Engineer: The target is a ubiquitin-like domain-containing protein from Naegleria: MSMYVRIKQFKTTIFLHCDPIDTVLQLKERIKQLLNISEEHQRLYAVVGDDELQNDATLEELKIANDAVLYLTRFNEESQTWENINIPQPASDYDDQNEEED

The starting antibody Fv, numbered sequentially along its heavy (HC) and light (LC) chains, is: VH: QVQLVQSGAEVKKPGASVKVSCRASGYTFLLYFISWVRQAPGQGLEWMGWIAAYYGYADYSQKLQGRVTMTTDTSTNTVYMELRTLQSDDTAVYYCARQPIIYDDDSDYNGLDVWGQGTTVTVSS VL: DVVMTQSPLSLPVTLGQPASISCRSSQSFDNEDDLNYFNWFQQGPGQSPRRLIYKISNRASGVPDRFSGSGSGTDFTLKISRVEAEDVGVYYCMQSLKLPFTFGGGTKVEIK

Structure prediction before any mutation:
């Protein structure tokens, strides 16, 4: 009955195993164990531009499927601001094969 | 340094089971998946599934679903792969290989960077 | 399942000459993040596979600079600029973009 999600935080990816009945808060608890970020300093998003996922909702209620991508942003305590979501860039051009021109 | 050491070769009859071990050392065991990949004689590589050492959760290829079980023993940093109801076409070399649970696009690899030495399993009547 | 199709299946090469191996994926790698999920492996005779190229074009640690990778979308290429005796073996592309992870059928490089 296990599933996993891909948690994307800027350029870091986490493969996080979970259960459809897990709440968003329970995901944040596991992210805390892996990254040492307290739950209140985490925001999770299923869709870029939507509201953050609420802690008491389950993955099943949110219709989050196996292998789904979720976006994580952290609260920066020094600046007292939240990170922005890092949007993946298209990998469309082959003409020079280096990574600086994506 | 970083090593995956597998158990020795096995000879089995059809209908039996085999359990292959993969012992990890030289790195933080809990932060990696262990994938299992097999290779039949003269054939290519086939991914069987993986297990996350931290949680013990596994994902299996659909072809093997119901016949394969992967488990961990965190006290010995060891992963086990058990394949049940063996048939002759399960004859292969079985490899374990690690893959990070957390990786950074700029500086890390998402691939199978360290492989075990392989375990030959022969299924013959 | 994502199908990875390699060509040629067998590649006899004269020592010191170049070699080129193609891999085509049934799933397109459309985003920069997707590139993380394409790798090349080398398997010498009687050996375990080893990682050769990650993220399409980056050489793994200890891989000589005569190996290079390129590609985008569905079409990828591994090149060896000057084949040496130690390069004999089978080369596999692999995708880890979608479960189940899949390998190409392999390309056997041998000295003729």
């Amino acid at each position: 009955m296990s599933m996993y999600v891909r948690i994307k935080q800027f350029k870091t990816t986490i493969f996080l195993h979970c259960d459809p009945i897990d709440t968003v808060l329970q995901l944040k608890e596991r992210i805390k164990q892996l990254l040492n970020i307290s739950e209140e300093h985490q925001r999770l998003y299923a869709v870029v531009g939507d509201d953050e996922l609420q802690n008491d909702a389950t993955l099943e209620e949110l219709k989050i499927a196996n292998d789904a991508v979720l976006y994580l942003t952290r609260f920066n305590e020094e600046s007292q601001t939240w990170e922005n979501i890092n949007i993946p860039q298209p990998a469309s051009d082959y003409d020079d094969q280096n990574e600086e021109e994506d | 340094q970083v090593q995956l050491v597998q158990s020795g070769a096995e000879v089995k009859k059809p209908g039996a089971s085999v359990k292959v071990s993969c012992r990890a050392s030289g790195y933080t065991f809990l932060l990696y998946f262990i994938s299992w990949v097999r290779q039949a004689p003269g054939q290519g590589l086939e991914w069987m599934g993986w297990i996350a050492a931290y949680y013990g959760y596994a994902d299996y290829s659909q072809k093997l679903q119901g016949r394969v079980t992967m488990t961990t023993d965190t006290s010995t940093n060891t992963v086990y792969m058990e394949l049940r109801t063996l048939q002759s076409d399960d004859t292969a070399v079985y490899y374990c290989a690690r893959q990070p649970i957390i990786y950074d696009d700029d500086s890390d690899y998402n691939g199978l960077d360290v492989w075990g030495q392989g375990t030959t399993v022969t299924v013959s009547s | 399942d994502v199908v990875m199709t390699q060509s040629p299946l067998s590649l006899p090469v004269t020592l010191g000459q170049p070699a080129s191996i193609s891999c085509r994926s049934s799933q397109s790698f459309d985003n920069e993040d997707d590139l993380n999920y394409f790798n090349w492996f080398q398997q010498g005779p009687g050996q375990s596979p080893r990682r050769l190229i990650y993220k399409i074009s980056n050489r793994a640690s200890g891989v000589p600079d005569r190996f290079s990778g390129s590609g985008s979308g569905t079409d990828f290429t591994l090149k060896i600029s000057r084949v040496e005796a130690e390069d004999v073996g089978v080369y596999y592309c692999m995708q880890s973009l979608k479960l189940p992870f899949t390998f190409g059928g392999g390309t056997k490089v041998e000295i003729k």

Analyst: All structures here are modeled, so every effect on binding is a prediction, not a measurement.

Engineer: What happens with HC p.Tyr57His / LC p.Asn36Lys?

Analyst: It ranks higher and becomes the parent sequence. In CDR-H2, HC Tyr57 only rests against target His17. As the antibody resettles, histidine keeps that contact and hydrogen bonds to target Tyr4 and the Cys18 backbone. LC Lys36 adds hydrogen bonds to target Thr13 and the Lys11 backbone. Either mutation could be responsible.

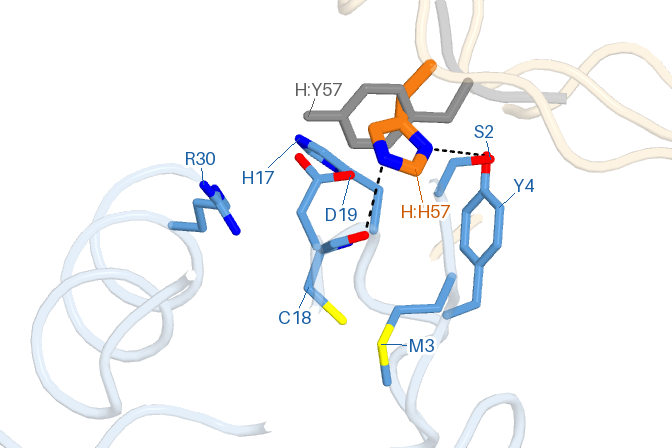
HC p.Tyr57His near target Tyr4, His17 and Cys18, with the old side chain gray, the new one orange and target residues blue. Throughout, dashed lines are the polar contacts of just the one model drawn; the description keeps to bonds found in a majority of the models.

Engineer: And HC p.Trp50Ile / HC p.Ala58Ile / LC p.Lys98His?

Analyst: A predicted gain, and all three carry forward. HC position 50 gives up tryptophan's contacts with target Tyr4 and Phe15, while HC Ile58 reaches target His17. LC position 98 stays peripheral. Removing the bulky ring may let the antibody seat differently, as HC Leu31 now meets target Leu34, but no mutation is isolated.

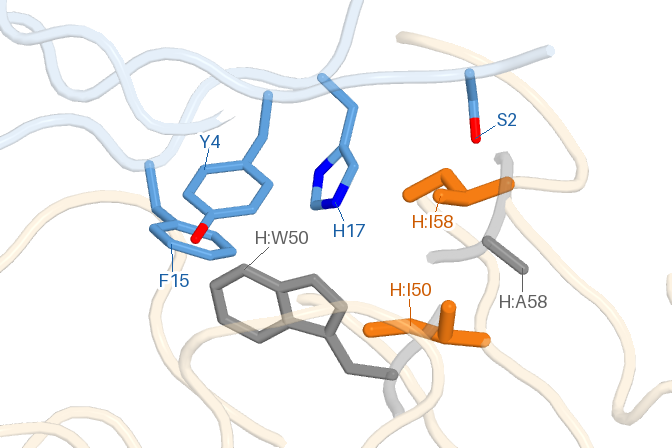
HC p.Trp50Ile / HC p.Ala58Ile near target Ser2, Tyr4, Phe15 and His17.

Engineer: What about HC p.Tyr54Asp / LC p.Glu32Asp?

Analyst: That is expected to be a weaker binder. HC Tyr54 lies against target Leu16, Arg30 and Leu34 and hydrogen bonds to the His17 backbone. A short, charged aspartate covers almost none of this partly hydrophobic patch, which probably explains the loss. LC position 32 contributes little either way.

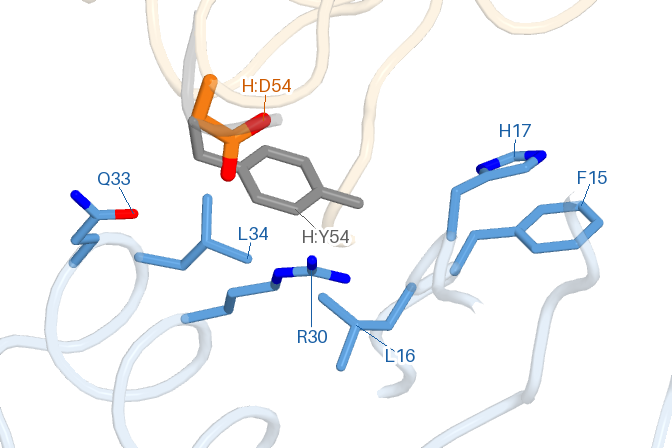
HC p.Tyr54Asp near target Leu16, His17, Arg30 and Leu34.

Engineer: How does HC p.Asp104Arg / LC p.Asp34Glu fare?

Analyst: It ranks about level, so the parent stays. HC position 104 only brushes target Lys11 with either charge. LC Glu34 loses aspartate's salt bridge to target Arg6, but also its unfavorable closeness to target Asp67, and those effects may cancel.

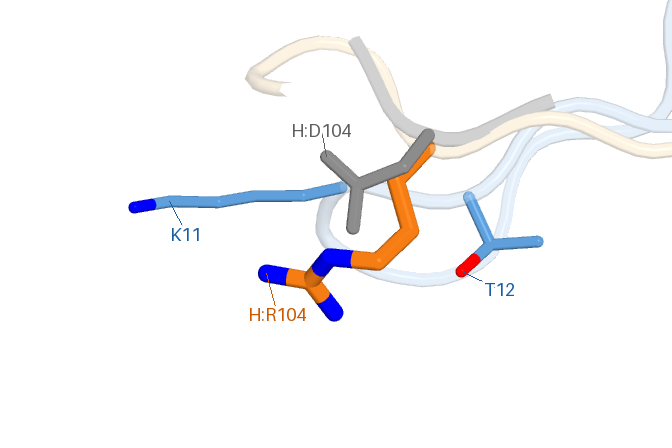
HC p.Asp104Arg near target Lys11 and Thr12.

Engineer: And HC p.Asp104Glu / LC p.Tyr37Arg?

Analyst: No real predicted change, and neither is kept. HC position 104 remains at the margin. LC Arg37 leans on target Phe15 as tyrosine does, suggesting that a long side chain can stand in for the ring.

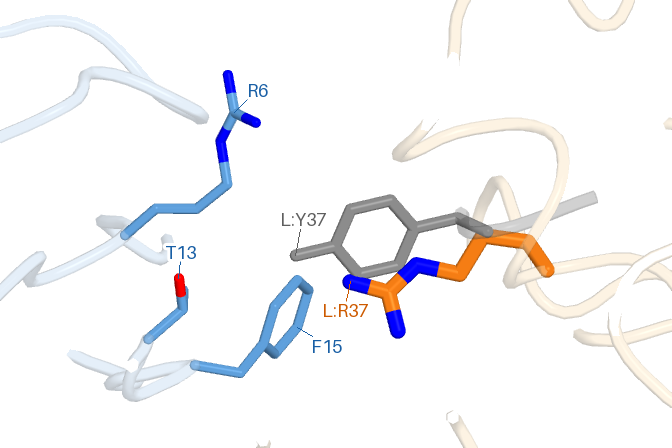
LC p.Tyr37Arg near target Arg6, Thr13 and Phe15.

Engineer: What does HC p.Tyr55Phe / HC p.Asp105Glu do?

Analyst: By the model, it is about as likely to bind, so the parent stands. HC Phe55 loses the hydroxyl's bond to target Asp19 but still covers His17, Cys18 and Arg30. HC Glu105 keeps the backbone bond to target Lys11 and drops the hydrogen bond to Thr13. Neither lost bond looks essential here.

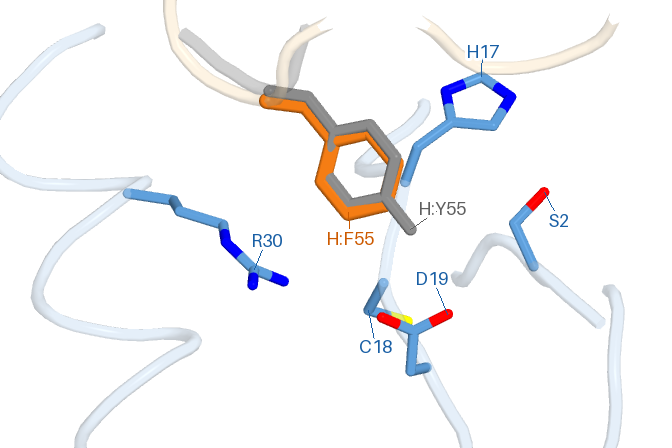
HC p.Tyr55Phe near target His17, Cys18, Asp19 and Arg30.

Engineer: Next is HC p.Tyr55His / HC p.Ile101Tyr.

Analyst: A large predicted loss. HC His55 gives up tyrosine's contacts and merely grazes target Arg30. In CDR-H3, HC Tyr101 retains the backbone bond to target Phe15 and contact with Leu34, yet the antibody moves and HC Leu31 leaves that leucine. The larger ring may fit poorly, though either mutation could be at fault.

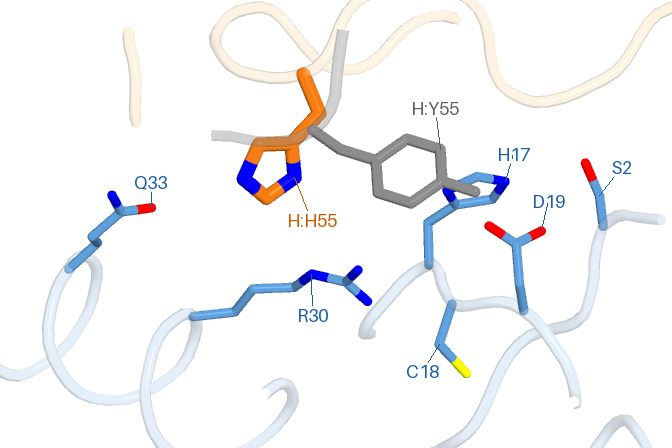
HC p.Tyr55His near target His17, Asp19 and Arg30.

Engineer: How about HC p.Phe33His / HC p.Ile101Leu / LC p.Glu32Lys?

Analyst: It ranks far lower. The more polar HC His33 stays beside target His17 but loses Phe15, while HC Leu101 keeps isoleucine's contacts. LC Lys32 picks up target Gln89 and Tyr94 in the tail. That evidently does not offset changes nearer the center, where HC Tyr54 also leaves target Leu16.

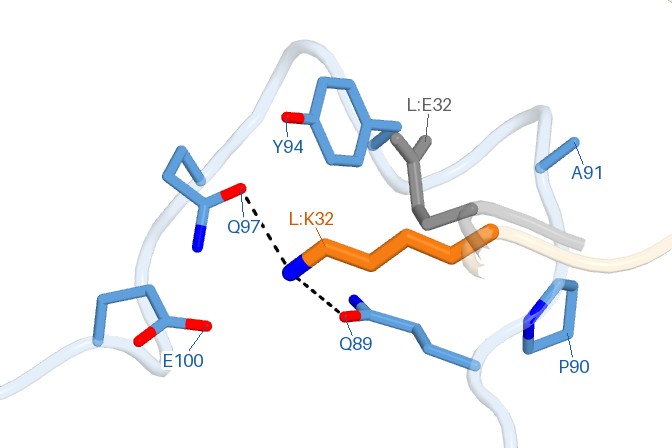
LC p.Glu32Lys near target Gln89 and Tyr94, with the old binder laid onto the new pose.

Engineer: And HC p.Tyr55Phe / LC p.Glu32Ile / LC p.Ile56Val?

Analyst: This one is less likely to bind, by the model. HC Phe55 now sits against target Arg30 and Leu34, away from His17, and LC Asp33 loses its salt bridge to target Arg6. Neither mutated LC position holds the target. Since the same phenylalanine is tolerated in an earlier step, the cause is unclear.

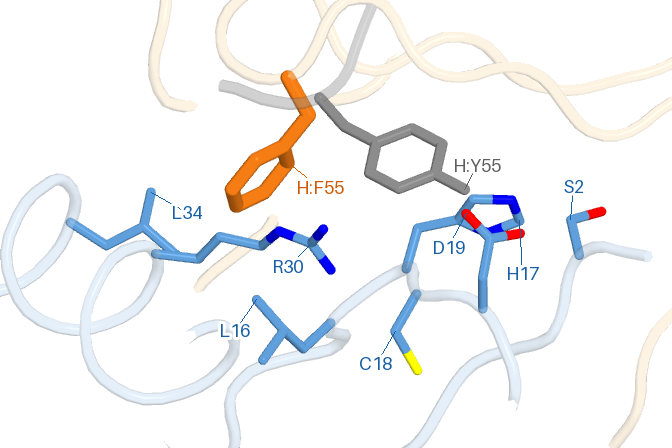
HC p.Tyr55Phe near target His17, Arg30 and Leu34.

Engineer: What comes of HC p.Tyr54Leu / HC p.Ile101Leu / LC p.Asp33Asn?

Analyst: It is expected to be a much weaker binder. Of tyrosine's partners, HC Leu54 retains only target Leu34, which HC Leu101 no longer reaches. Neutral LC Asn33 cannot form aspartate's salt bridges to target Arg6 and Lys8. Lost packing and lost charge pairing could both contribute.

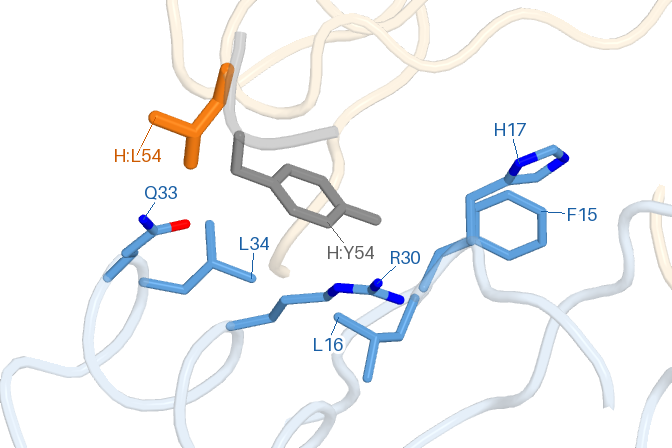
HC p.Tyr54Leu near target Leu16, Arg30 and Leu34.

Engineer: And HC p.Ile102Phe / LC p.Asp33Gly?

Analyst: The predicted loss is large. HC Ile102 nestles against target Ile14 and Leu34, whereas phenylalanine keeps Ile14 and trades Leu34 for Thr12 and Leu35. LC Gly33 removes the salt bridges to target Arg6 and Lys8, and LC Asp34 loses Arg6 too. Both steps that remove this acid fare badly, although neither changes it alone.

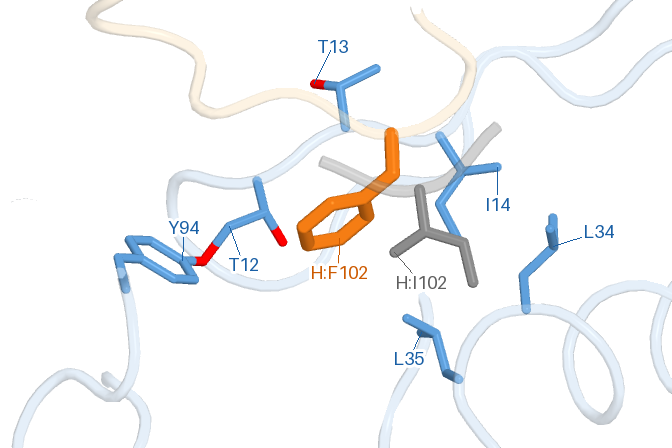
HC p.Ile102Phe near target Thr12, Ile14, Leu34 and Leu35.

Engineer: What about LC p.Lys36Tyr / LC p.Ser96Asp / LC p.His98Gln?

Analyst: The ranking is essentially unchanged, and the parent is retained. LC Lys36 no longer holds the target in this parent, nor does LC Ser96, and LC His98 only skims target Tyr4 and Asp67. Their replacements make no lasting contact, so little seems at stake.

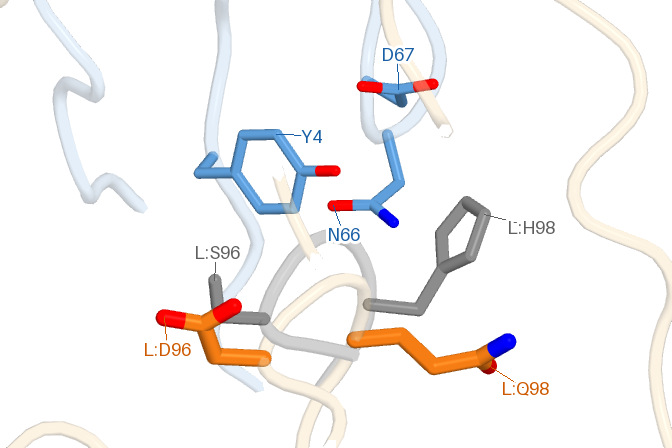
LC p.Ser96Asp / LC p.His98Gln near target Tyr4, Asn66 and Asp67.

Engineer: How does HC p.Tyr55Asp / LC p.Lys36Tyr do?

Analyst: A large predicted gain, making this the parent sequence. HC Asp55 exchanges tyrosine's broad coverage for a close, hydrogen-bonded contact with target His17. The antibody repositions, bringing HC Phe33 onto target Tyr4, HC Trp47 onto Met1 and HC Tyr54 onto Gln33. LC Tyr36 stays off the target and also appears in the preceding neutral step, so aspartate is the likelier cause, though that is an inference.

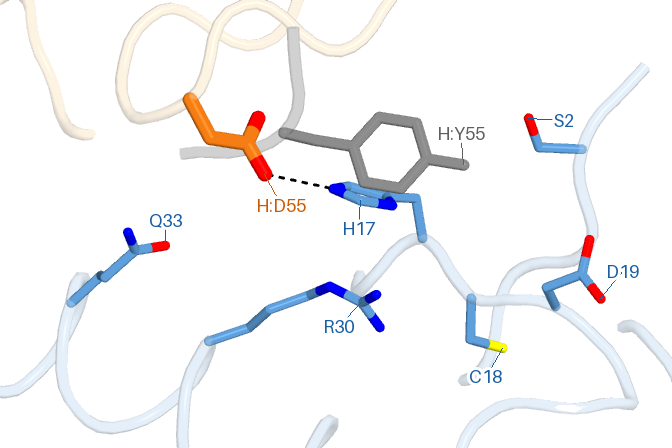
HC p.Tyr55Asp near target His17, Asp19 and Arg30.

Engineer: Then HC p.Phe33Val / HC p.Asp55Asn / HC p.Ile101Phe?

Analyst: It is far less likely to bind, by the model, which finds no reliable arrangement for the complex. In the parent, HC Phe33 covers target Tyr4 and Phe15, HC Asp55 holds His17, and HC Ile101 meets Phe15 and Leu34. Altering all three may be too disruptive, but there are no trustworthy new contacts to compare.

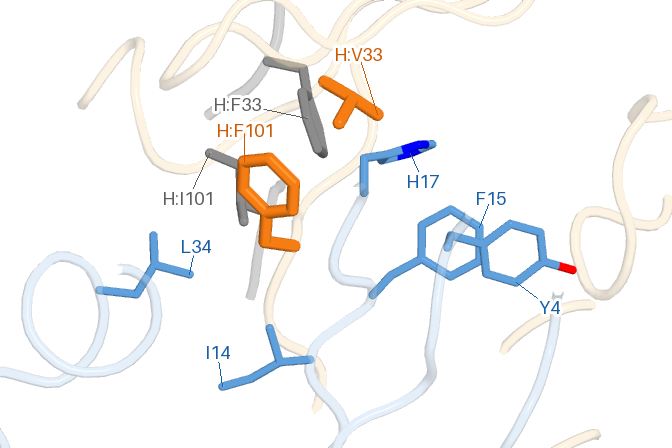
HC p.Phe33Val / HC p.Ile101Phe near target Tyr4, Phe15 and Leu34.

Engineer: And HC p.Ile101Leu / HC p.Asp104Asn / LC p.Leu99Met?

Analyst: It ranks much lower. HC Leu101 preserves isoleucine's contacts, and HC Asn104 stays marginal. LC Leu99 spans target Met1, Tyr4 and Phe15, while the more flexible methionine holds only Tyr4. That may matter, as may isoleucine's beta-branching, which favors an extended backbone. Every step replacing HC Ile101 falls sharply, though always alongside other mutations.

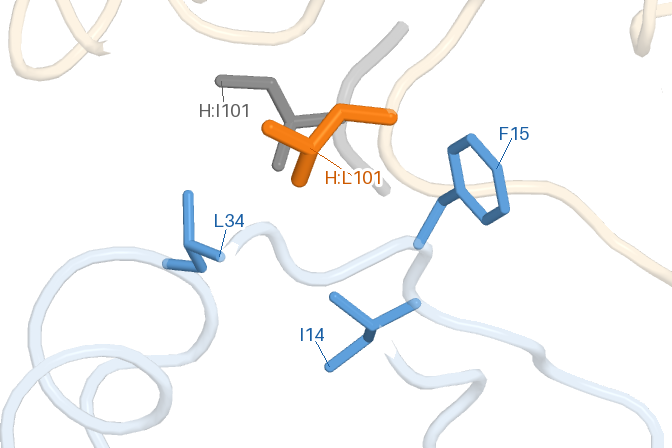
HC p.Ile101Leu near target Ile14, Phe15 and Leu34.

Engineer: What happens with HC p.Ile50Trp / HC p.Asp55Ala / LC p.His98Lys?

Analyst: A much weaker binder is expected. HC Trp50 regains target Phe15, but HC Ala55 cannot hydrogen bond to His17. LC His98 bonds to target Asp67 in this parent, and lysine hardly reaches it despite the complementary charge. The antibody also moves, taking HC Trp47 off target Met1, so the loss may have several sources.

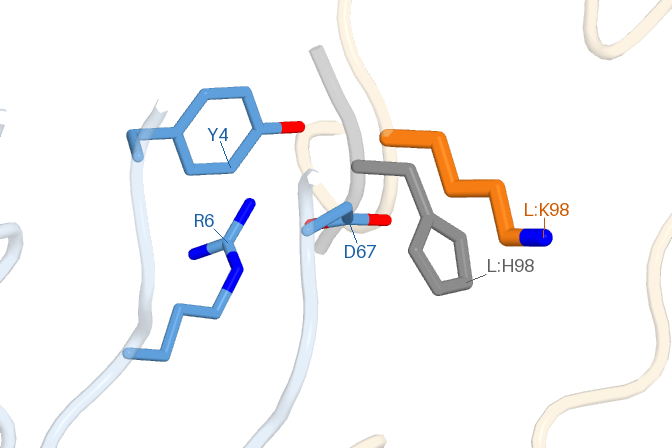
LC p.His98Lys near target Tyr4, Arg6 and Asp67, with the old binder laid onto the new pose.

Engineer: How about HC p.Leu30Lys / HC p.Tyr103Glu / LC p.Tyr36Lys?

Analyst: A predicted loss. HC Lys30 gains a hydrogen bond to the target Gln33 backbone. HC Glu103 keeps its backbone pairing with target Thr13, but its side chain moves from Thr13 to Phe15. LC Lys36 lands near target Lys8, where like charges may repel. A new salt bridge from HC Asp55 to target Arg30 apparently does not compensate.

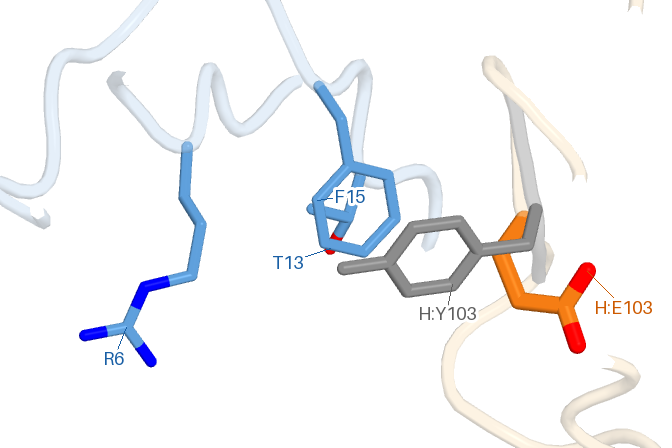
HC p.Tyr103Glu near target Arg6, Thr13 and Phe15.

Engineer: And HC p.Tyr54Trp / HC p.Asp105Ser / LC p.Tyr37Gln?

Analyst: It ranks far lower. HC Trp54 covers the same target helix residues as tyrosine. HC Ser105 keeps the backbone bond to target Lys11 but loses the Lys8 salt bridge and Thr13 hydrogen bond. LC Gln37 no longer hydrogen bonds to target Arg6, and HC Asp55 loses its bond to target His17. These polar losses plausibly add up.

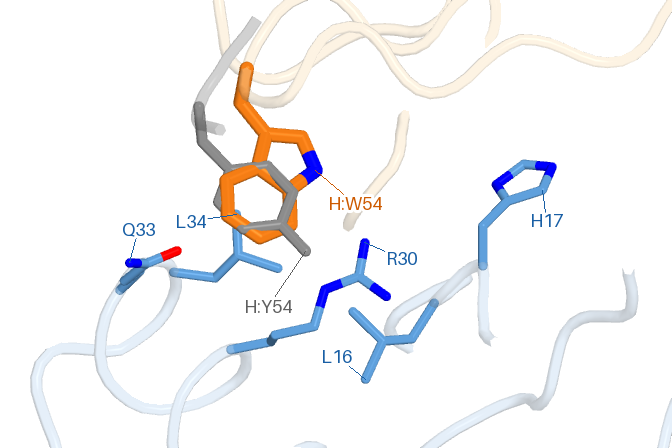
HC p.Tyr54Trp near target Arg30, Gln33 and Leu34.

Engineer: Which design comes out best overall?

Analyst: The one carrying HC p.Trp50Ile / HC p.Tyr55Asp / HC p.Tyr57His / HC p.Ala58Ile / LC p.Asn36Tyr / LC p.Lys98His. It ranks far above the start, with a confidently predicted interface: VH: QVQLVQSGAEVKKPGASVKVSCRASGYTFLLYFISWVRQAPGQGLEWMGIIAAYDGHIDYSQKLQGRVTMTTDTSTNTVYMELRTLQSDDTAVYYCARQPIIYDDDSDYNGLDVWGQGTTVTVSS VL: DVVMTQSPLSLPVTLGQPASISCRSSQSFDNEDDLYYFNWFQQGPGQSPRRLIYKISNRASGVPDRFSGSGSGTDFTLKISRVEAEDVGVYYCMQSLHLPFTFGGGTKVEIK

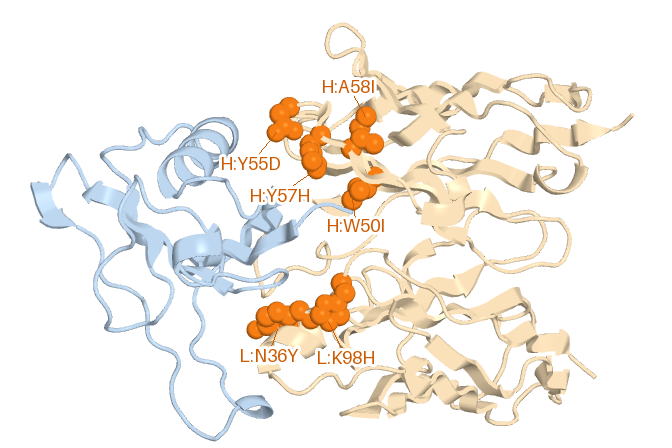
The final complex, with the target pale blue, the binder pale orange and side chains that differ from the start as orange spheres.

Engineer: What does this target want from a binder?

Analyst: The predictions favor a CDR-H3 that pairs like a strand with the target, HC Ile101, Tyr103 and Asp105 making backbone bonds to target Phe15, Thr13 and Lys11. Branched hydrophobic side chains suit HC positions 101 and 102, beside target Ile14, Leu34 and Leu35. HC Leu31 and the ring of HC Tyr54 cover the target helix, while HC Phe33 and LC Leu99 cover target Tyr4 and Phe15.

Around that core, they favor compact polar residues, HC Asp55 and His57, at target His17, and hydrogen bonding from HC Asp59 to target Ser2 and Tyr4. Acids at HC positions 105 and 106 and LC position 33 complement target Lys8 and Lys11. LC Tyr37 and LC His98 bond to target Arg6 and Asp67, respectively, while HC position 104 appears permissive.

They disfavor replacing HC Ile101 even with leucine, shrinking HC Phe33 or Tyr54, and neutralizing HC Asp55, HC Asp105 or LC Asp33. Because every step combines mutations, these are patterns across predictions rather than isolated effects.